Refining a nanobody against a UPF0033 domain protein

The target was a UPF0033 domain-containing protein from Betaproteobacteria, possibly a single domain of the full protein.

Target sequence: MQKGKAAPHPRPNAVLDIRGVSCPGPIVEAKKLLDAMQPGEVLQLISNCPGAPADVNAWVRTKSLELAAMHESARGEYEFYIRKK

Starting nanobody (VHH) sequence: DVQLQESGGGLVQAGGSLRLSCAASGSIDEFQQIGWWRQAPGKEREFVARIFRGGDIRLADSVKGRFTISIDSAENTLALQMNRLKPEDTAVYYCFAFLGDEYWGQGTQVTVSS

Predicted starting complex, target first:
């Protein structure tokens, strides 16, 4: 249950706003950027493709990644906070 | 396509300082990440420092307090100020940029003598 005025999430080190790109484009671009990031750093991925929640969840389970937070910021817009382990 | 050119490497005694520069062919403020990596003989290339678009800075633990990373937007260059250099800082230093893909300079040699 949400408390206060903002959903909890870690502070992102980098932001990739990739709204308007069809799935799986957001995952492809996020992977490239995360590969160039250091352990412990957090990427905020912003996407509005309908399959993003399922794709991101499946993707982080198979990699050295953690989905630290996720929420729908508007109808069909998603913010994912992905930590590189 | 992005081209990166390092300068400022050289030979310095332990305790000394050097300043590395990296000139970029595209607008340096547009990179998602820009930074420095280094490779010592017989070792893998290792992270030194970077700046994310928006200004978030990270330095490797081994260089914190000694190295400073910065961007000069007017000159369109990335700099690495290296103080209190140690022999273990000896390496080829590479400028690195990320804008959809990785871009690397050719490297500049830094040699720190005892």
């Amino acid at each position: 249950m949400q408390k206060g005025k903002a959903a909890p999430h870690p502070r992102p080190n980098a932001v990739l706003d990739i709204r308007g790109v069809s799935c799986p484009g957001p995952i492809v671009e996020a992977k490239k950027l995360l590969d160039a990031m250091q352990p412990g750093e957090v990427l905020q991925l912003i996407s509005n493709c309908p399959g993003a929640p399922a794709d991101v969840n499946a993707w982080v389970r198979t990699k050295s990644l953690e989905l630290a937070a996720m929420h729908e910021s508007a109808r069909g817009e998603y913010e994912f906070y992905i930590r590189k382990k | 396509d992005v081209q990166l050119q390092e300068s400022g490497g050289g030979l310095v005694q332990a305790g000394g300082s050097l300043r590395l520069s990296c000139a970029a062919s595209g607008s340096i403020d547009e990179f998602q990440q820009i930074g420095w990596w280094r490779q010592a003989p017989g070792k893998e290339r290792e992270f030194v420092a970077r700046i994310f678009r928006g200004g978030d800075i990270r330095l490797a633990d081994s260089v914190k307090g000694r190295f400073t990373i910065s961007i000069d937007s007017a000159e369109n260059t990335l700099a690495l100020q290296m103080n209190r250099l140690k022999p273990e800082d000896t390496a080829v230093y590479y400028c690195f940029a990320f804008l959809g893909d990785e871009y690397w300079g050719q490297g500049t040699q830094v040699t720190v003598s005892s």

The site on the target combined a helical stretch (Glu29, Lys32, Leu33, Asp35, Ala36), the loop after it (Met37, Gln38, Pro39), the loop residue Asn13 and nearby strand residues (Ala14, Val15, Leu16, Glu41). Residues are numbered sequentially along each chain, not by an antibody scheme.

All structures and outcomes here were computed, not measured. Each step made one replacement in the best binder so far, called the incumbent, and compared the result with it.

1. Per the model, binding after G100S fell far below that of the starting design, which remained the incumbent. Gly100, in the binder's CDR3, had only grazed the target's Glu29 and Lys32, and the serine variant could not be placed reliably. Such faint contacts did not explain the loss, although glycine may have allowed a loop shape or a close approach that a side chain would hinder.

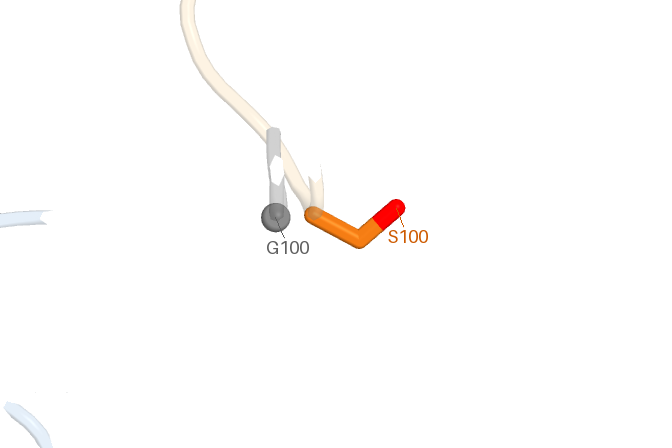
G100S is shown on the earlier design's pose, with the old side chain gray and the new one orange; target residues, blue in other close-ups, are too distant to be drawn. Only one of the repeated predictions is pictured each time, with dashes for its possible hydrogen bonds; the text counts only contacts that most of the models share.

2. For the Q32I variant, the predicted strength of binding grew, and it became the incumbent. In CDR1, Gln32 had brushed the target's Leu16 and Leu33, whereas isoleucine settled against Leu33. Pairing a nonpolar side chain with that leucine probably buried more hydrophobic surface, enough to outweigh the loss of a contact between the binder's Phe98 and the target's Ala36.

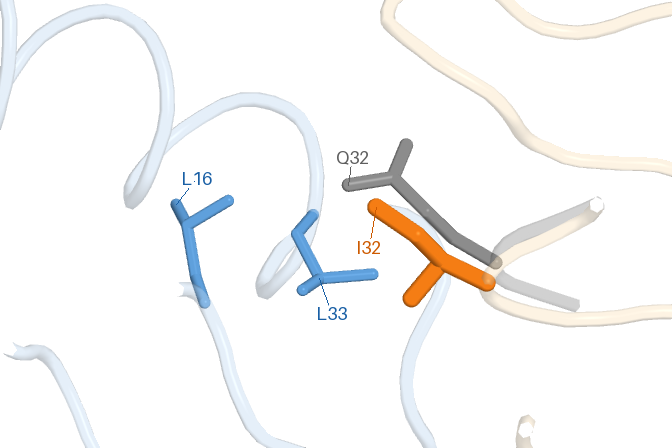
Q32I is shown beside the target's Leu16 and Leu33.

3. Once E102K was made, the binder was expected to bind the target better, and the replacement was kept alongside Q32I. Glu102 in CDR3 had scarcely reached the target's Ala36. Lysine lay against the target's Asp35 and formed a salt bridge, suggesting that a positive charge suited this end of the helix. Elsewhere, the binder's Gly100 gained a backbone hydrogen bond to the target's Lys32, while the binder's Gln33 lost its hydrogen bond to the backbone of the target's Ala36.

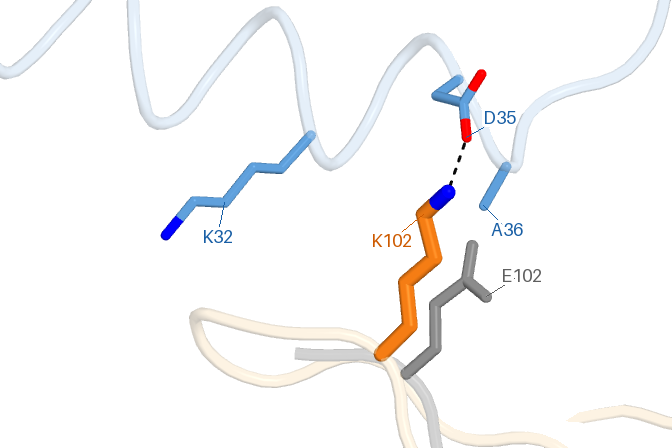
E102K is shown with the target's Lys32, Asp35 and Ala36.

4. With G100A in place, the modelled binder fell far short of the incumbent, so glycine stayed. Gly100 in CDR3 had been making its backbone hydrogen bond to the target's Lys32, and the alanine variant had no dependable binding arrangement. Since even a methyl group was as unwelcome as serine, this position probably needed glycine's minimal size or its unusual backbone freedom.

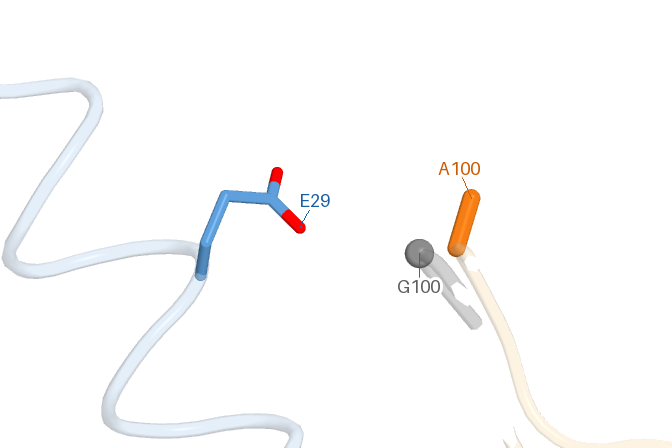
G100A is shown near the target's Glu29.

5. After F96Y, computed binding moved sharply downward from the incumbent's, and the variant was set aside. Phe96 in CDR3 had rested on the target's Ala36, and tyrosine did the same, so the contacts offered no explanation. One possibility is that the added hydroxyl was buried without a hydrogen-bonding partner.

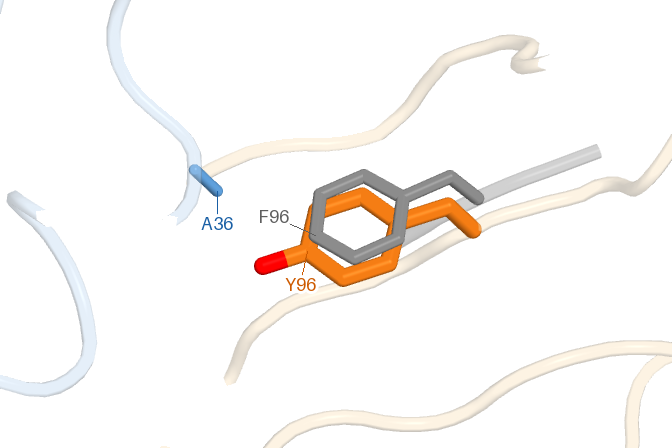
F96Y is shown beside the target's Ala36.

6. For the D56T variant, predicted binding strength shrank greatly, and aspartate was retained. Asp56 in CDR2 had sat against the target's Asn13 and hydrogen-bonded to it; with threonine, the binder's placement became uncertain. Threonine can also form hydrogen bonds, but its neutral hydroxyl on a branched carbon may not have reproduced the reach and geometry of a carboxylate.

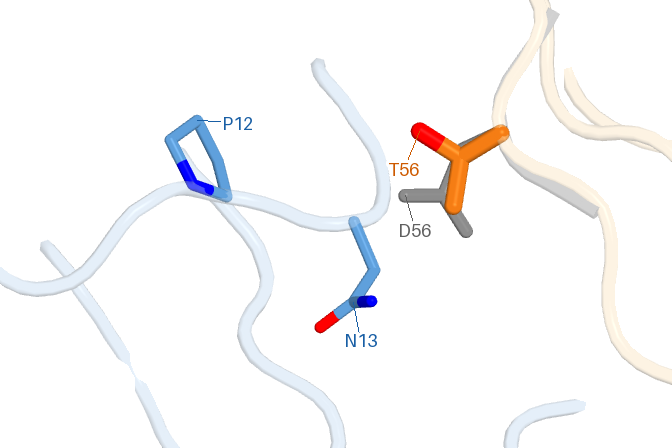
D56T is shown with the target's Pro12 and Asn13.

7. When R50S was made, the binder was predicted to bind far worse, and the incumbent stood. Arg50 in CDR2 had formed a salt bridge with Glu41 on a target strand. No trustworthy complex emerged with serine, which is short and uncharged and presumably left that glutamate without an important partner.

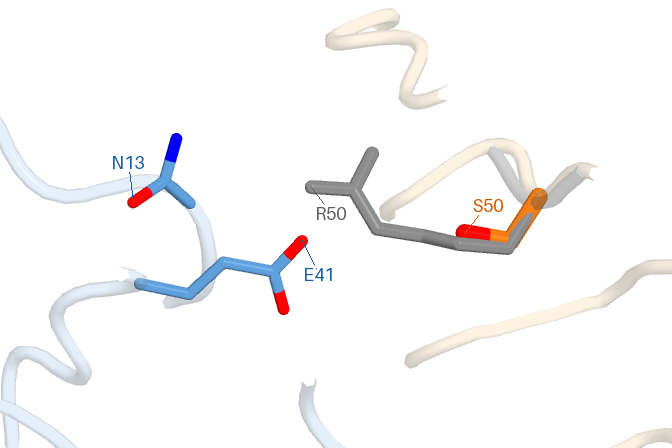
R50S is laid onto the earlier design's pose, near the target's Asn13 and Glu41.

8. With R58L in place, the binder badly underperformed the incumbent in the prediction and was dropped. Arg58 in CDR2 had lain against the target's Gln38 and Glu41, hydrogen-bonded to the backbone of Pro39 and formed a salt bridge with Glu41. Leucine kept only the contact with Gln38. The likely lesson is that a hydrocarbon side chain could imitate arginine's stem but not its charged, hydrogen-donating tip.

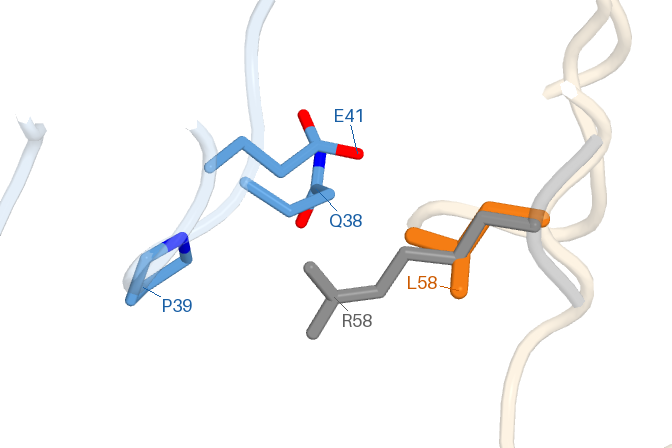
R58L is shown with the target's Gln38, Pro39 and Glu41.

9. According to the model, F98S sent binding steeply downward, leaving the incumbent unchanged. The ring of Phe98 in CDR3 had covered Lys32 and Leu33 on the target helix, and the serine variant found no convincing position. A small polar group probably could not replace the broad nonpolar surface that met the leucine and the lysine's carbon chain.

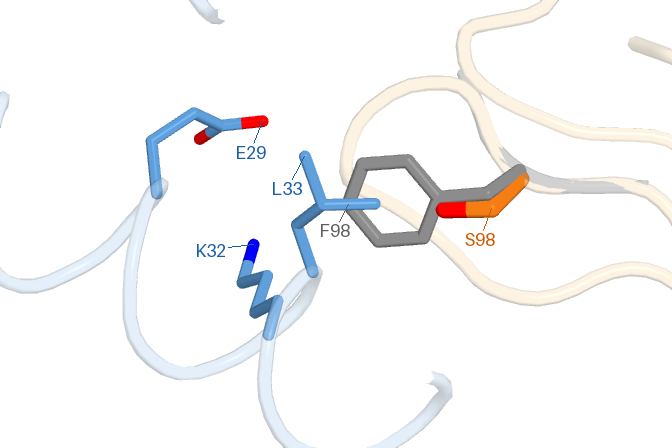
F98S is laid onto the earlier design's pose, beside the target's Glu29, Lys32 and Leu33.

10. For the D56V variant, the computed strength of binding dropped heavily, and it was not carried forward. In place of the hydrogen bond between Asp56 in CDR2 and the target's Asn13, there was no interface certain enough to describe. Valine has roughly threonine's shape without its hydroxyl, so the result fitted a need for a well-placed hydrogen-bond acceptor.

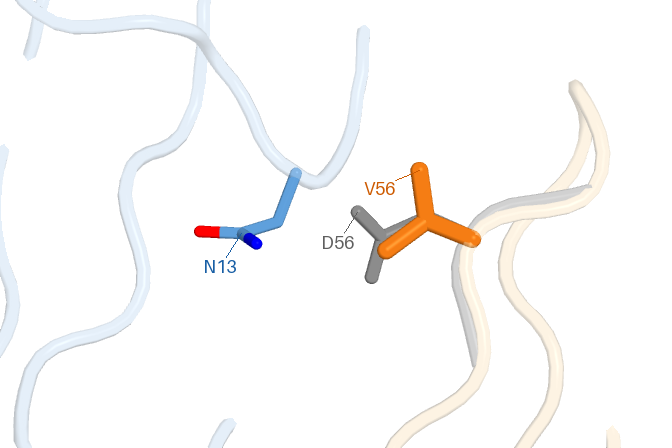
D56V is laid onto the earlier design's pose, next to the target's Asn13.

11. Once D56F was made, the binder was expected to bind much more weakly, so Asp56 stayed in CDR2. Phenylalanine offered a large ring where aspartate had hydrogen-bonded to the target's Asn13, and the complex could not be modelled with confidence. Added bulk had not helped, which suggested that the compact carboxylate itself mattered.

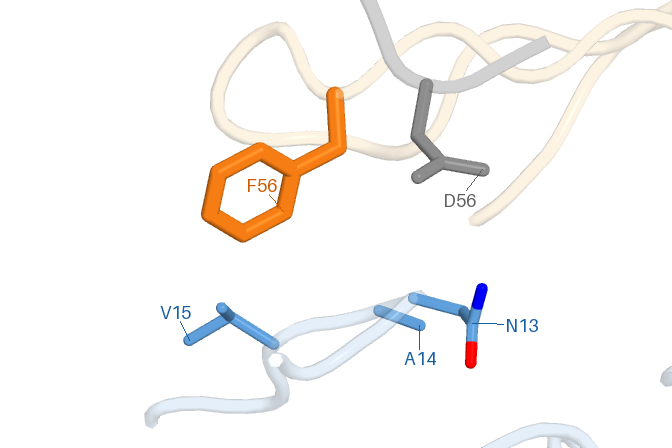
D56F is shown with the target's Asn13, Ala14 and Val15.

12. With F98I in place, the binder trailed the incumbent by a wide predicted margin and was discarded. Isoleucine kept this CDR3 position hydrophobic, yet the ring's contacts with the target's Lys32 and Leu33 gave way to an ill-defined complex. Together with F98S, this implied that nonpolar character alone was insufficient and that the ring's size or flat shape counted.

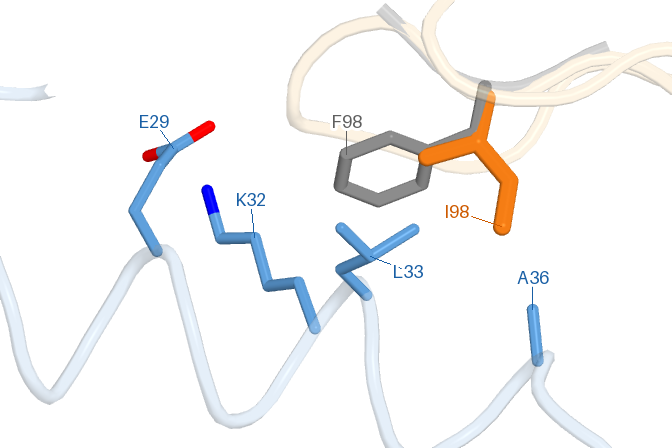
F98I is laid onto the earlier design's pose, with the target's Glu29, Lys32, Leu33 and Ala36.

13. Per the model, binding after R58Y moved far below the incumbent's, and arginine remained. Arg58 in CDR2 had engaged the target's Gln38, Pro39 and Glu41, whereas the tyrosine variant had no reliable placement. Tyrosine is large and can donate a hydrogen bond, but like leucine it is neutral, pointing again to arginine's charged tip.

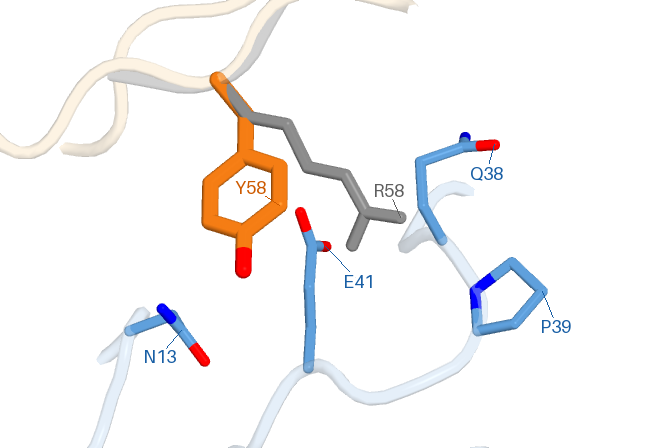
R58Y is laid onto the earlier design's pose, with the target's Asn13, Gln38, Pro39 and Glu41.

14. For the F52V variant, predicted affinity shrank severely, and the incumbent was kept. Phe52 in CDR2 had nestled among the target's Asn13, Ala14, Met37 and Glu41, spanning separate stretches of the chain. Valine gave no credible complex, probably because its short, branched side chain could not fill that space.

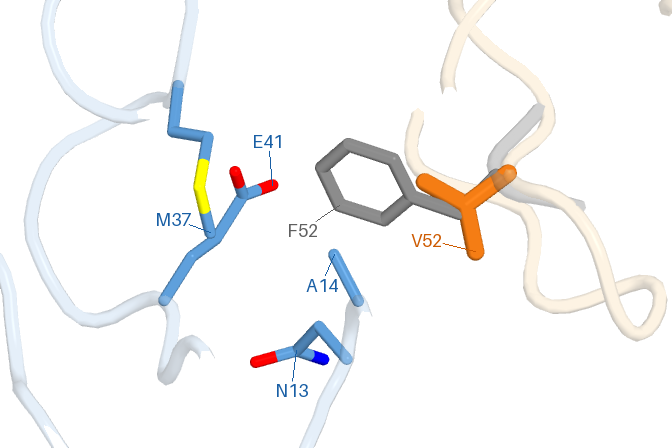
F52V is laid onto the earlier design's pose, among the target's Asn13, Ala14, Met37 and Glu41.

15. When F52Q was made, the binder was predicted to hold the target far less well, and Phe52 stayed in CDR2. Its fit against the target's Asn13, Ala14, Met37 and Glu41 was replaced by an uncertain arrangement. Glutamine reaches farther than valine, but its polar amide was probably a poor match for the alanine and methionine there.

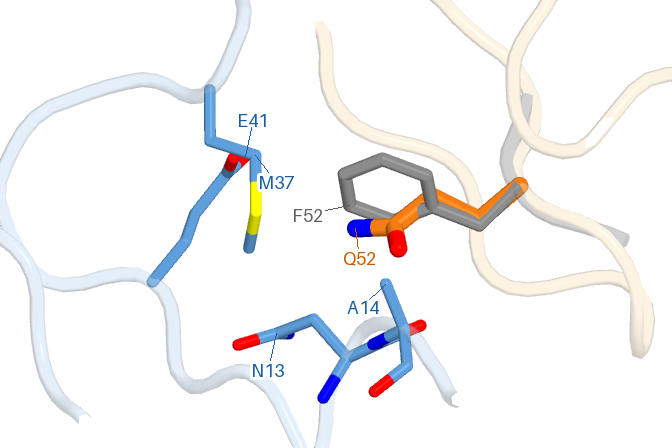
F52Q is laid onto the earlier design's pose, beside the target's Asn13, Ala14, Met37 and Glu41.

16. With R50H in place, the modelled binder greatly underperformed the incumbent and was passed over. Arg50 in CDR2 had paired with the target's Glu41, and the histidine variant could not be positioned with any assurance. Histidine is shorter than arginine and mostly uncharged at neutral pH, so, like serine, it probably could not sustain the salt bridge.

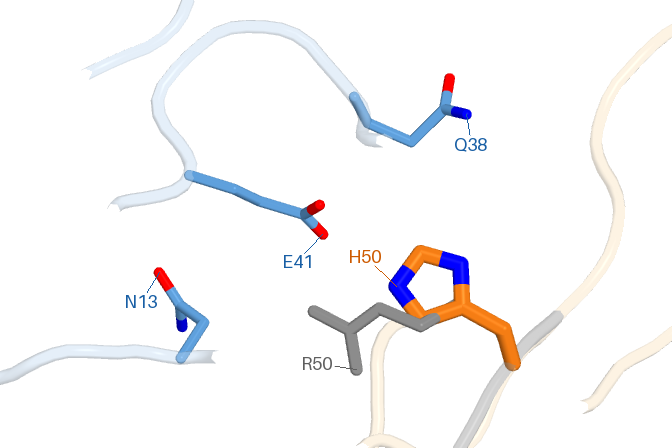
R50H is laid onto the earlier design's pose, near the target's Asn13, Gln38 and Glu41.

17. After Q33M, computed binding moved upward, and the replacement joined Q32I and E102K in the incumbent. Gln33 in CDR1, without its hydrogen bond since step 3, had only skimmed the target's Leu33 and Ala36. Methionine fitted against the target's Ala36 and Met37, plausibly turning an underused polar position into a hydrophobic contact. CDR3 contacts changed too and may have contributed: Phe98 gained contact with the target's Glu29, Asp101 met the target's Lys32, and the backbone hydrogen bond of Gly100 switched from Lys32 to Glu29.

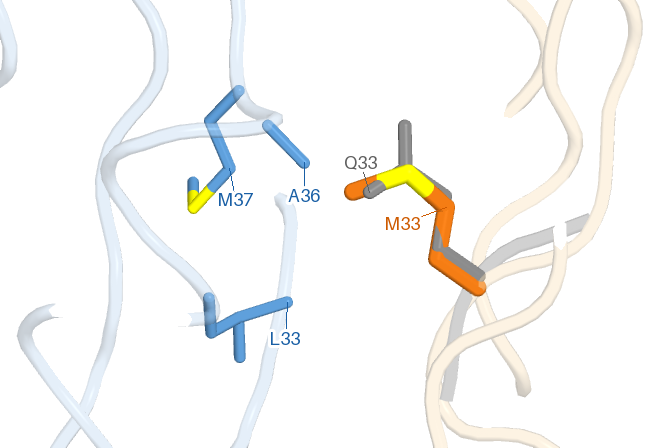
Q33M is shown with the target's Leu33, Ala36 and Met37.

18. For the F52M variant, the predicted strength of binding persisted at about the same level, so the incumbent kept Phe52. Methionine preserved this CDR2 position's contacts with the target's Asn13, Ala14 and Met37, though not Glu41, and the binder's Asp56 no longer lay snugly against the target's Asn13. Set beside valine and glutamine, this suggested that the position needed a sizeable nonpolar side chain, aromatic or not.

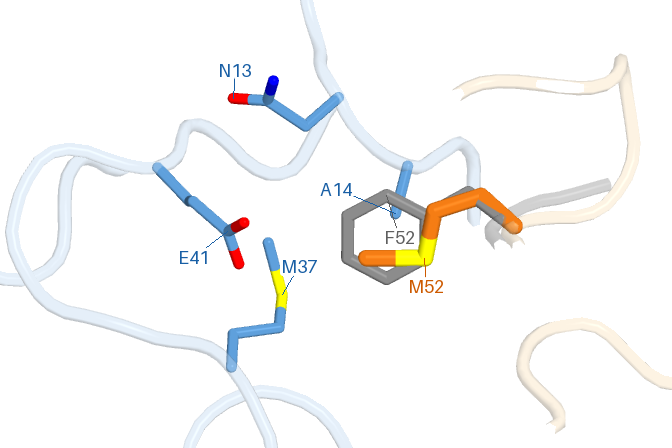
F52M is shown among the target's Asn13, Ala14, Met37 and Glu41.

The best design overall carried Q32I, E102K and Q33M. It was predicted to bind far better than the starting nanobody, and its interface was modelled with confidence.

Final sequence: DVQLQESGGGLVQAGGSLRLSCAASGSIDEFIMIGWWRQAPGKEREFVARIFRGGDIRLADSVKGRFTISIDSAENTLALQMNRLKPEDTAVYYCFAFLGDKYWGQGTQVTVSS

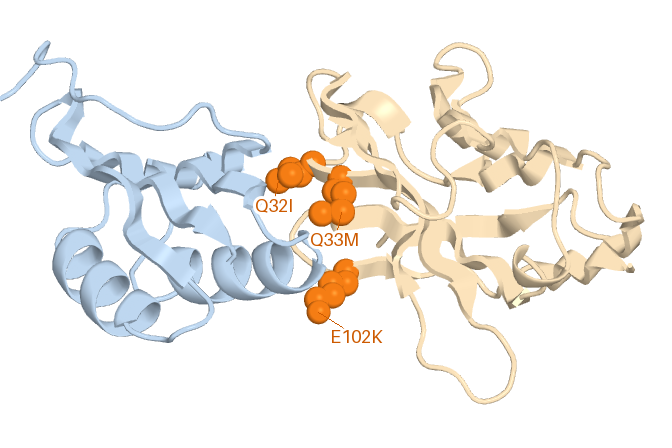
The whole final complex is shown with the target pale blue, the binder pale orange and the side chains that differ from the start as orange spheres.

On the target's loop and strand side, the predictions favored a specific set of CDR2 side chains: Arg50 and Arg58 to pair with the target's Glu41, Asp56 to hydrogen-bond to its Asn13, and phenylalanine or methionine at position 52 to fill the space by its Ala14 and Met37. The binder's framework Phe47 also met the target's Gln38, though it was never varied.

Along the target helix, they favored nonpolar CDR1 residues, Ile32 and Met33, facing the target's Leu33, Ala36 and adjoining Met37. In CDR3 they favored phenylalanines at 96 and 98, glycine at 100, and lysine at 102 opposite the target's Asp35. The binder's Asp101, also never varied, formed a salt bridge with the target's Lys32 in the final model.

The predictions argued against neutral substitutes for the binder's Arg50 or Arg58, losing the carboxylate at 56, a short or polar side chain at 52, a hydroxyl on the ring at 96, a smaller residue at 98, and even a small side chain at 100. The predicted gains came from keeping those anchors and giving polar residues that hardly reached the target a chemistry matched to the surface opposite them.